# Fitting a nanobody to the helical face of a ParE toxin

The target was the bacterial toxin ParE1/3/4: MQVKWLKKALQNLDAEAEYIAEKDPAAARTVVQRIVNSISLLPETPTLGRPGRIPGTRELIVVDTRYIVPYRVRPRLRRIEILRIFHSSRRPPNRW

The starting binder was a 118-residue nanobody: QVQLVESGGGLVQAGGSLRLSCVVSGSVLFIFEEGWYRQAPGKQRELVAAIFSSGSTKYVDSVKGRFTISKDNAKKTVYLQMNSLKPEDTADYFCNLFALGQGLLDVWGQGTQVTVSS

Predicted complex (target, then binder):
């Protein structure tokens, strides 16, 4: 299976990295590394995340962060689709 | 696979200008940040300037108003325009890329020497 990042997921990650880096550049890089590393586990274990709050999705909880990764498994396409990156204190959208 | 190649360093008199270039080769999915760092003999490497995907920039205080970081996405090149150079700007200058490829990338160039004579 391959990981596909949706545009909004890349934009989310980029915005979070820049936000953190304004005060603590090293922390920003650590957080991005943890998020990307957690996502890299999904091809081998697509069910690693919990069932998502939106039907047909799953949510990966990124260890040692407050970030959540909504994703979708597309078995026919052999693809894991990364839908968003968001902080657990933020309100998720109604749709991905 | 992803490589950074710096160029544009050299010897310049104080008050002069140089433009450093950093060409990114290889495939990346997304660039979070590109930066210029410098290291003088016997000192630790320090950030000089960074540019984010948004176009936002960050500079160390000692170069504000004199140095400008910019990028040309079509040429996959990051520039550092250095004006009003001072002897204390003498150092090896390194390009850094923080990006997403097949995984997370934190890549450094080999460096280019800048020497500012009085």
């Amino acid at each position: 299976m391959q990981v596909k990042w949706l545009k909004k997921a890349l934009q989310n990650l980029d915005a979070e990295a820049e936000y953190i880096a304004e005060k603590d550049p090293a922390a920003a890089r650590t957080v991005v590394q943890r998020i990307v590393n957690s996502i890299s586990l999904l091809p081998e274990t697509p069910t690693l995340g919990r069932p998502g709050r939106i039907p047909g999705t799953r949510e990966l909880i990124v260890v040692d962060t407050r970030y959540i990764v909504p994703y979708r498994v597309r078995p026919r396409l052999r693809r894991i689709e990364i839908l968003r990156i968001f902080h657990s204190s933020r309100r998720p959208p109604n749709r991905w | 696979q992803v490589q950074l190649v710096e160029s544009g360093g050299g010897l310049v008199q104080a008050g002069g200008s140089l433009r450093l270039s950093c060409v990114v080769s290889g495939s990346v999915l997304f660039i979070f940040e590109e930066g210029w760092y410098r290291q003088a003999p016997g000192k630790q490497r320090e950030l000089v300037a960074a540019i984010f995907s948004s176009g936002s920039t960050k500079y160390v205080d000692s170069v504000k108003g004199r140095f400008t970081i910019s990028k040309d996405n079509a040429k996959k090149t990051v520039y550092l325009q250095m004006n009003s150079l001072k002897p204390e700007d003498t150092a090896d200058y390194f390009c850094n890329l923080f990006a997403l490829g097949q995984g997370l990338l934190d890549v450094w160039g080999q460096g280019t020497q800048v020497t500012v004579s009085s």

The site ran along the target's helices from Leu10 to Val36 and included Trp5 on a strand, mixing hydrophobic side chains with the charges of Asp14, Glu18, Glu22 and Arg29. Numbering is sequential along each chain and follows no antibody scheme. All structures and binding outcomes here were computed, not measured. Each variant was made from the running best and compared with it.

## CDR1 and the flanking loops

The first variant, p.Phe32Ser/p.Leu104Pro, replaced a CDR1 ring lying against target Leu13, Asp14 and Val32, and a CDR3 leucine covering target Val32, Gln33 and Val36. It was predicted to bind far worse. Ser32 hydrogen-bonded to target Asp14, Pro104 made no lasting contact, and binder Leu100 shifted off target Trp5 and Val36. Lost hydrophobic packing was the likely cost.

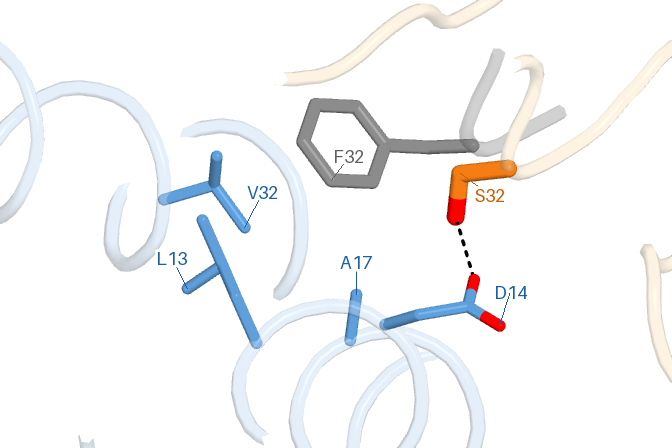
Position 32 in p.Phe32Ser, with the old side chain gray, the new one orange, and target Leu13, Asp14, Ala17 and Val32 blue. Here and below, any dashes link polar atoms that lie close in one sampled model; the description keeps to bonds found in a majority of the models.

In p.Phe30Leu/p.Lys58Arg, the phenylalanine had rested on target Leu10 and Asp14, while the CDR2 lysine had only grazed target Ala21, Glu22 and Pro25. The modelled interaction benefited, and both mutations were carried forward. Leu30 kept the same partners, while Arg58 hydrogen-bonded to the backbone of target Glu22 and leaned on Pro25. Arginine's longer reach may have helped, though neither mutation was tried alone.

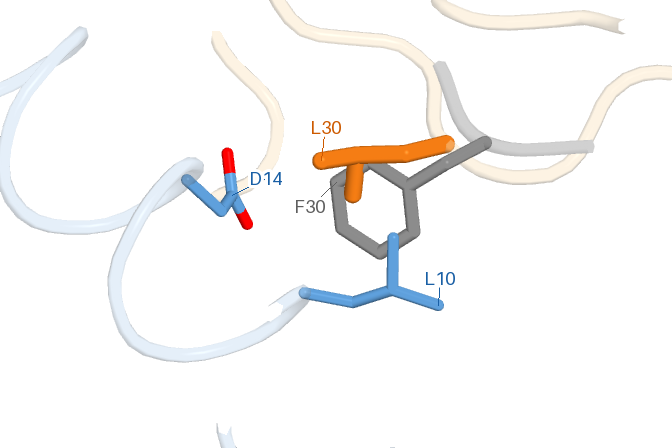
The p.Phe30Leu mutation beside target Leu10 and Asp14.

Next, p.Ser53Phe replaced a CDR2 serine that hydrogen-bonded to target Asp14. The predicted outcome was a steep decline. The ring lay against that aspartate, and binder Phe32 lost touch with target Asp14 and Ala17. Covering a carboxylate while removing its hydrogen-bond donor was probably costly.

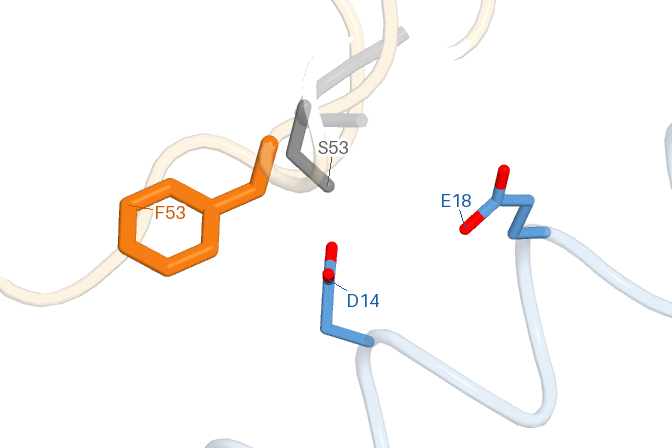
The p.Ser53Phe mutation near target Asp14 and Glu18.

## Around target Arg29 and Val32

The pair p.Leu29Phe/p.Phe98Leu changed a CDR1 leucine on target Trp5 and a CDR3 ring on target Arg29 and Val32. Its computed affinity trailed that of the running best by a wide margin. The binder could not be placed reliably, so contacts offered no explanation.

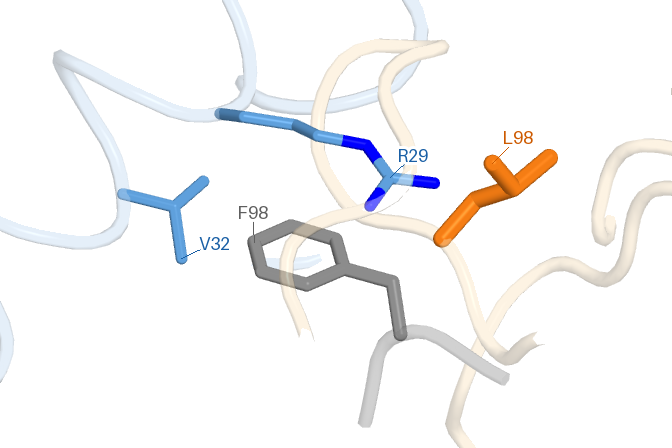
The p.Phe98Leu mutation by target Arg29 and Val32, with the variant laid onto the earlier design's pose.

With p.Leu30Ala/p.Phe98Glu, the same ring was replaced along with the leucine touching target Leu10 and Asp14. Afterwards, the expected affinity was much lower. Again no trustworthy pose emerged. Removing two hydrophobic side chains may have outweighed any attraction between the glutamate and target Arg29.

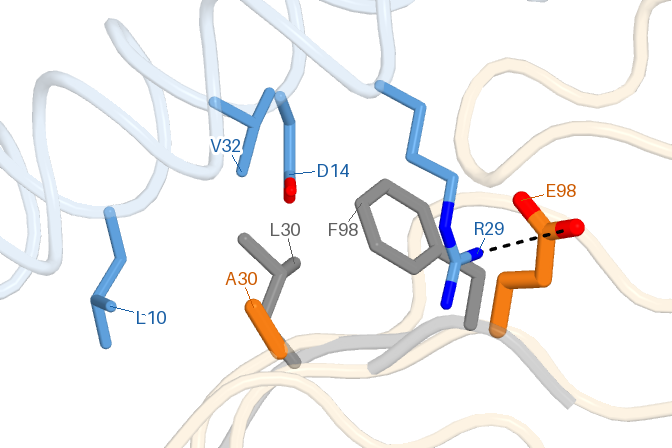
The p.Leu30Ala/p.Phe98Glu mutations with target Leu10, Asp14, Arg29 and Val32.

The single mutation p.Phe98Gln put a neutral amide where the ring had met target Arg29 and Val32. It was predicted to roughly preserve affinity and was not kept. Gln98 only brushed target Arg29, which lost its salt bridges to binder Glu33 and Asp106. A new hydrogen bond from binder Arg58 to the backbone of target Ala21 may have compensated, but the contacts did not fully explain this tolerance.

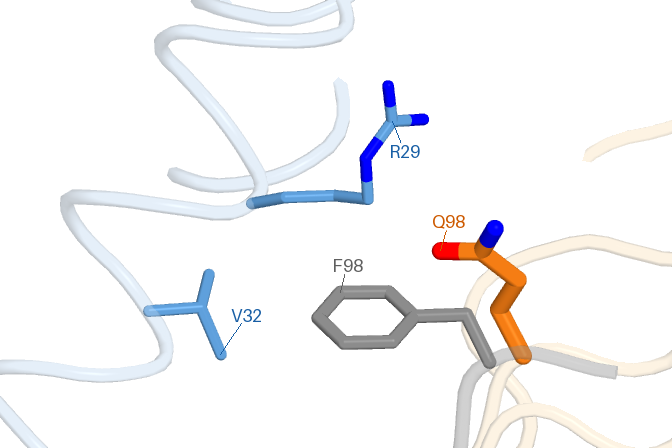
The p.Phe98Gln mutation beside target Arg29 and Val32.

## From target Asp14 to Glu22, and across to Arg29

In CDR2, p.Phe52Tyr added a hydroxyl to a ring resting on target Glu18 and Ala21. This variant was predicted to bind better and became the running best. Tyr52 kept both contacts, and neighbouring Ser53 gained a hydrogen bond to target Glu18. A more polar ring plausibly suited this acidic surface without sacrificing packing.

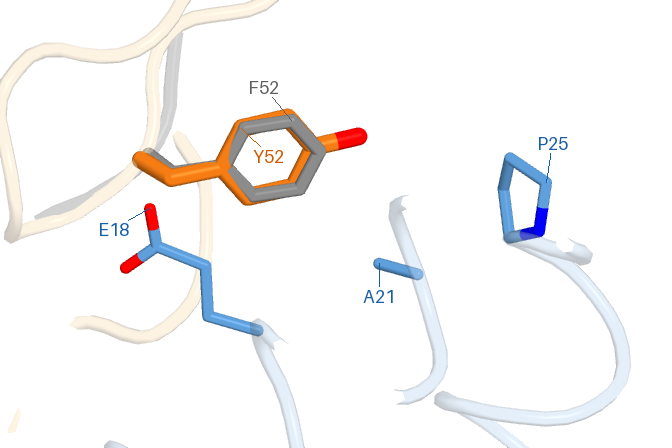
The p.Phe52Tyr mutation with target Glu18, Ala21 and Pro25.

Then p.Phe32Lys/p.Ser53Tyr replaced the ring on target Leu13, Ala17 and Val32 and the serine bonded to target Asp14 and Glu18. The modelled interaction suffered badly. No reliable pose was found, so a charge on hydrophobic surface and crowding at binder position 53 remained only suspects.

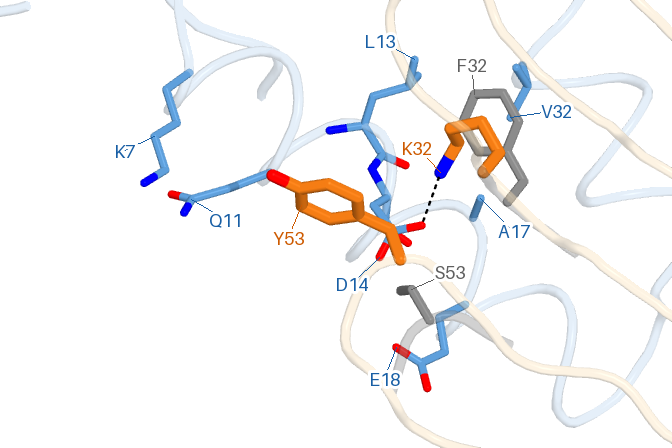
The p.Phe32Lys/p.Ser53Tyr mutations among target residues including Leu13, Asp14, Ala17, Glu18 and Val32.

The mutation p.Phe98Trp enlarged the ring on target Arg29 and Val32. The computed outcome was essentially no change, and Phe98 stayed. The indole additionally reached target Ala17 and Ala28, but target Glu18 lost hydrogen bonds from binder Ser53 and the Ser54 backbone. The gains and losses may have cancelled.

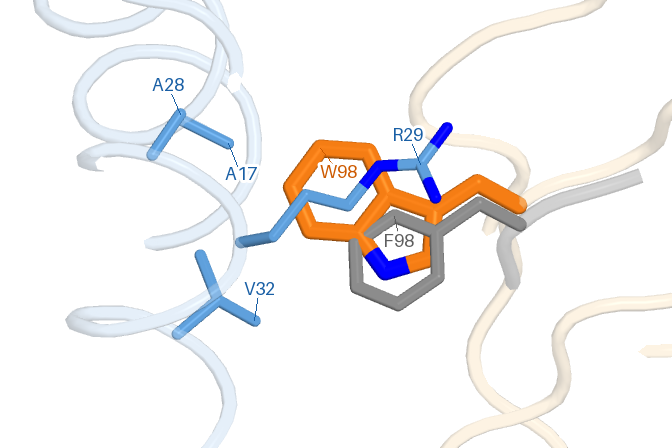
The p.Phe98Trp mutation with target Ala17, Ala28, Arg29 and Val32.

In p.Ser56Asp/p.Phe98Val, the CDR2 serine had hydrogen-bonded to target Glu18, and the ring had covered target Arg29 and Val32. Predicted affinity fell short of the running best's. Asp56 sat near target Glu18 and Glu22, probably repelling them. Val98 reached only target Arg29, whose salt bridge to binder Glu33 disappeared, so either mutation could have contributed.

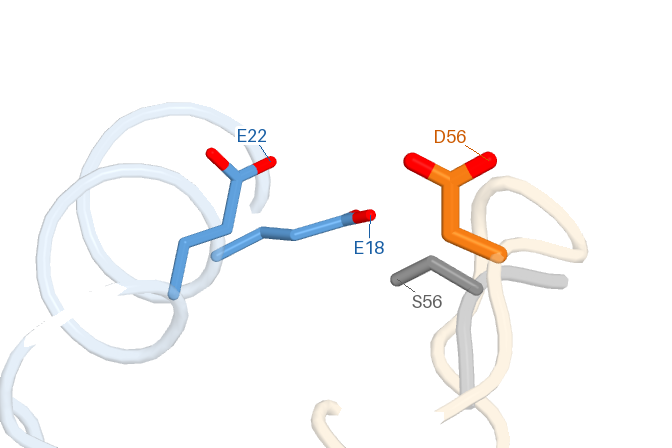
The p.Ser56Asp mutation near target Glu18 and Glu22.

The variant p.Tyr52Lys/p.Phe98Tyr altered two rings, one on target Glu18 and Ala21, the other on target Arg29 and Val32. After these mutations, modelled affinity was lower. Lys52 touched only target Glu18, without forming a salt bridge, and Tyr98 only target Arg29, which again lost binder Glu33. A complementary charge apparently could not make up for reduced packing.

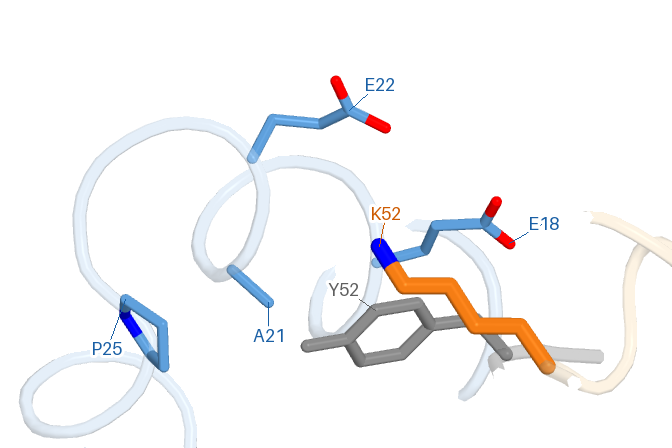
The p.Tyr52Lys mutation with target Glu18, Ala21, Glu22 and Pro25.

## The hydrophobic surface around target Trp5, Leu13 and Val36

The pair p.Leu30Phe/p.Leu100Tyr changed a CDR1 leucine then touching target Asp14 and a CDR3 leucine spanning target Trp5 and Val36. It was predicted to be strongly affinity-lowering. Phe30 met target Leu10, while Tyr100 left target Trp5 for Leu10 and Leu13, keeping Val36 and hydrogen-bonding to Asp14. Binder Phe32 lost target Leu13 and Val32, suggesting that the added bulk displaced existing packing.

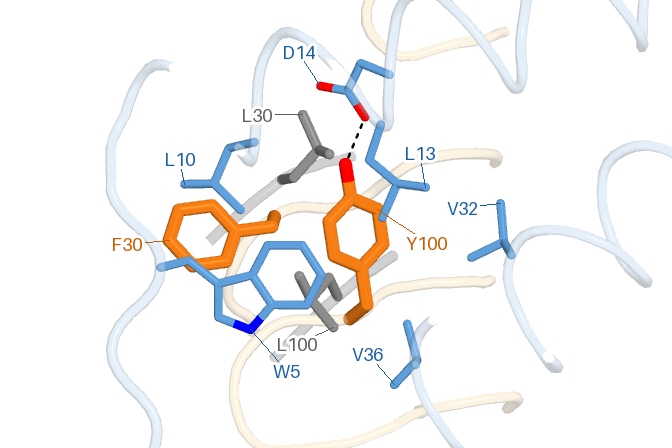
The p.Leu30Phe/p.Leu100Tyr mutations with target Trp5, Leu10, Leu13, Asp14, Val32 and Val36.

In p.Leu29Tyr/p.Leu104Val, the first leucine had contacted target Trp5 and Leu10, the second target Val32, Gln33 and Val36. The variant was expected to bind about as well and was not retained. Tyr29 merely skimmed target Val3, while Val104 kept the leucine's partners. The packing of binder Leu29 therefore seemed dispensable in this setting.

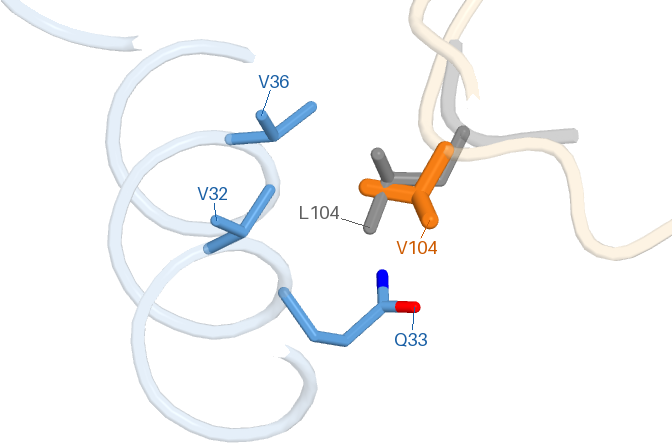
The p.Leu104Val mutation beside target Val32, Gln33 and Val36.

With p.Ser56Asn/p.Leu104Met, that same CDR3 leucine changed alongside the serine bonded to target Glu18. The predicted interaction was largely unaffected, and the running best stood. Asn56 preserved the hydrogen bond and Met104 the packing, probably because each offered chemistry like its predecessor's.

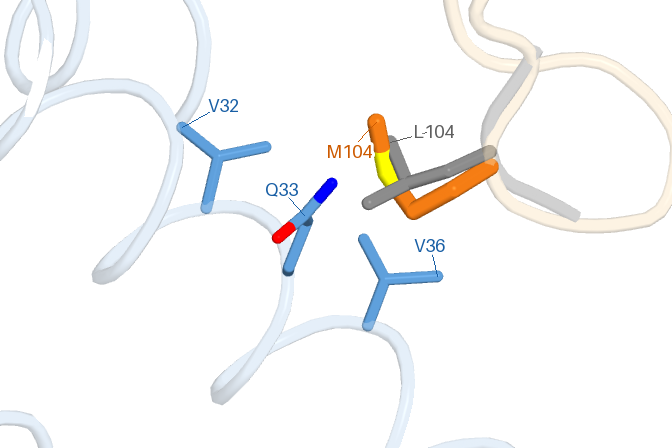
The p.Leu104Met mutation beside target Val32, Gln33 and Val36.

Back in CDR1, p.Leu29Ser/p.Leu30Phe replaced one leucine on target Trp5 and Leu10 and another on target Asp14. The computed result was a decline in binding. Ser29 found no consistent partner, Phe30 lay on target Leu10 and Asp14, and binder Phe32 lost target Ala17. Losing bulk at position 29, restoring the ring at 30, or both may have been responsible.

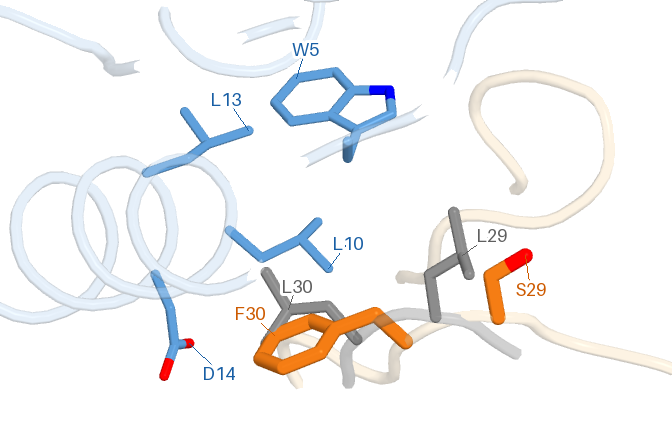
The p.Leu29Ser/p.Leu30Phe mutations with target Trp5, Leu10, Leu13 and Asp14.

In p.Ser54Tyr/p.Leu104Phe, the CDR2 serine had held target Glu18 through both backbone and side chain, and the leucine had covered target Val32, Gln33 and Val36. Predicted affinity lagged far behind the running best's. Tyr54 only rested against target Glu18, Phe104 missed target Val32, and binder Tyr52 came away from target Glu18 and Ala21. One or both rings were probably too large.

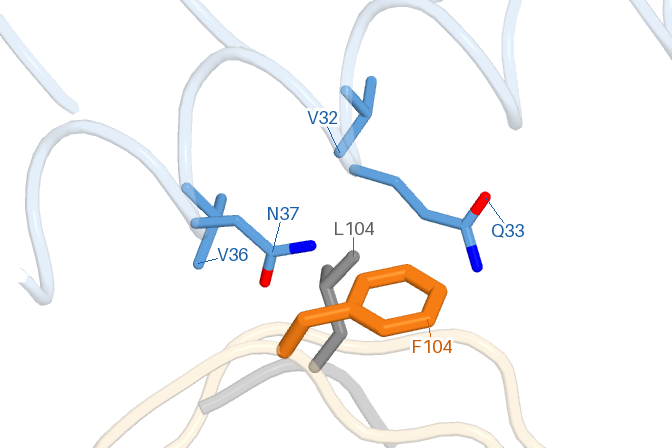
The p.Leu104Phe mutation with target Val32, Gln33, Val36 and Asn37.

The variant p.Phe32Leu/p.Phe98Trp shrank the side chain on target Leu13, Ala17 and Val32 and enlarged the one on target Arg29 and Val32. After this exchange, predicted affinity was higher, and both mutations were kept. Leu32 touched only target Leu13, while Trp98 covered target Ala17, Ala28, Arg29 and Val32. Since tryptophan alone had been neutral, the gain needed Leu32, which may have made room for the indole. Leu32 was never tried alone.

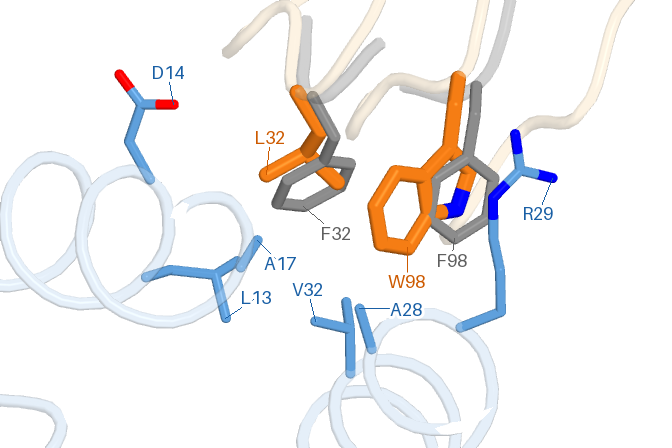
The p.Phe32Leu/p.Phe98Trp mutations with target Leu13, Asp14, Ala17, Ala28, Arg29 and Val32.

## The whole interface

The best design overall carried p.Phe30Leu/p.Phe32Leu/p.Phe52Tyr/p.Lys58Arg/p.Phe98Trp. It had a confidently modelled interface and was predicted to bind far better than the starting nanobody.

Its sequence was: QVQLVESGGGLVQAGGSLRLSCVVSGSVLLILEEGWYRQAPGKQRELVAAIYSSGSTRYVDSVKGRFTISKDNAKKTVYLQMNSLKPEDTADYFCNLWALGQGLLDVWGQGTQVTVSS

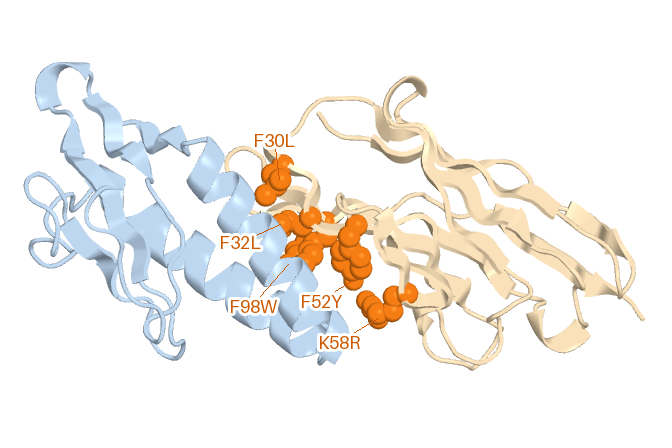
The final complex, with the target pale blue, the binder pale orange, and side chains that differ from the start as orange spheres.

The predictions favored medium-sized aliphatic side chains over the target's hydrophobic surface: leucines at binder positions 29, 30, 32, 100 and 104, with tyrosine tolerated at 29 and valine or methionine at 104. Large rings were favored at binder position 52, as tyrosine over target Glu18 and Ala21, and at 98, as tryptophan paired with Leu32. Around this packing, the favored design kept small, neutral hydrogen-bond donors at binder positions 53, 54 and 56 near target Asp14 and Glu18. It also placed binder Arg58 against target Pro25, and binder Glu33, Asn96 and Asp106, none of them mutated, around target Arg29.

The clearest thing to avoid was a ring at binder position 53. On the weaker evidence of paired mutations, the predictions also disfavored rings at 30, 54, 100 and 104, proline at 104, serine or lysine at 32, lysine at 52, and an acid at 56 facing the target's glutamates.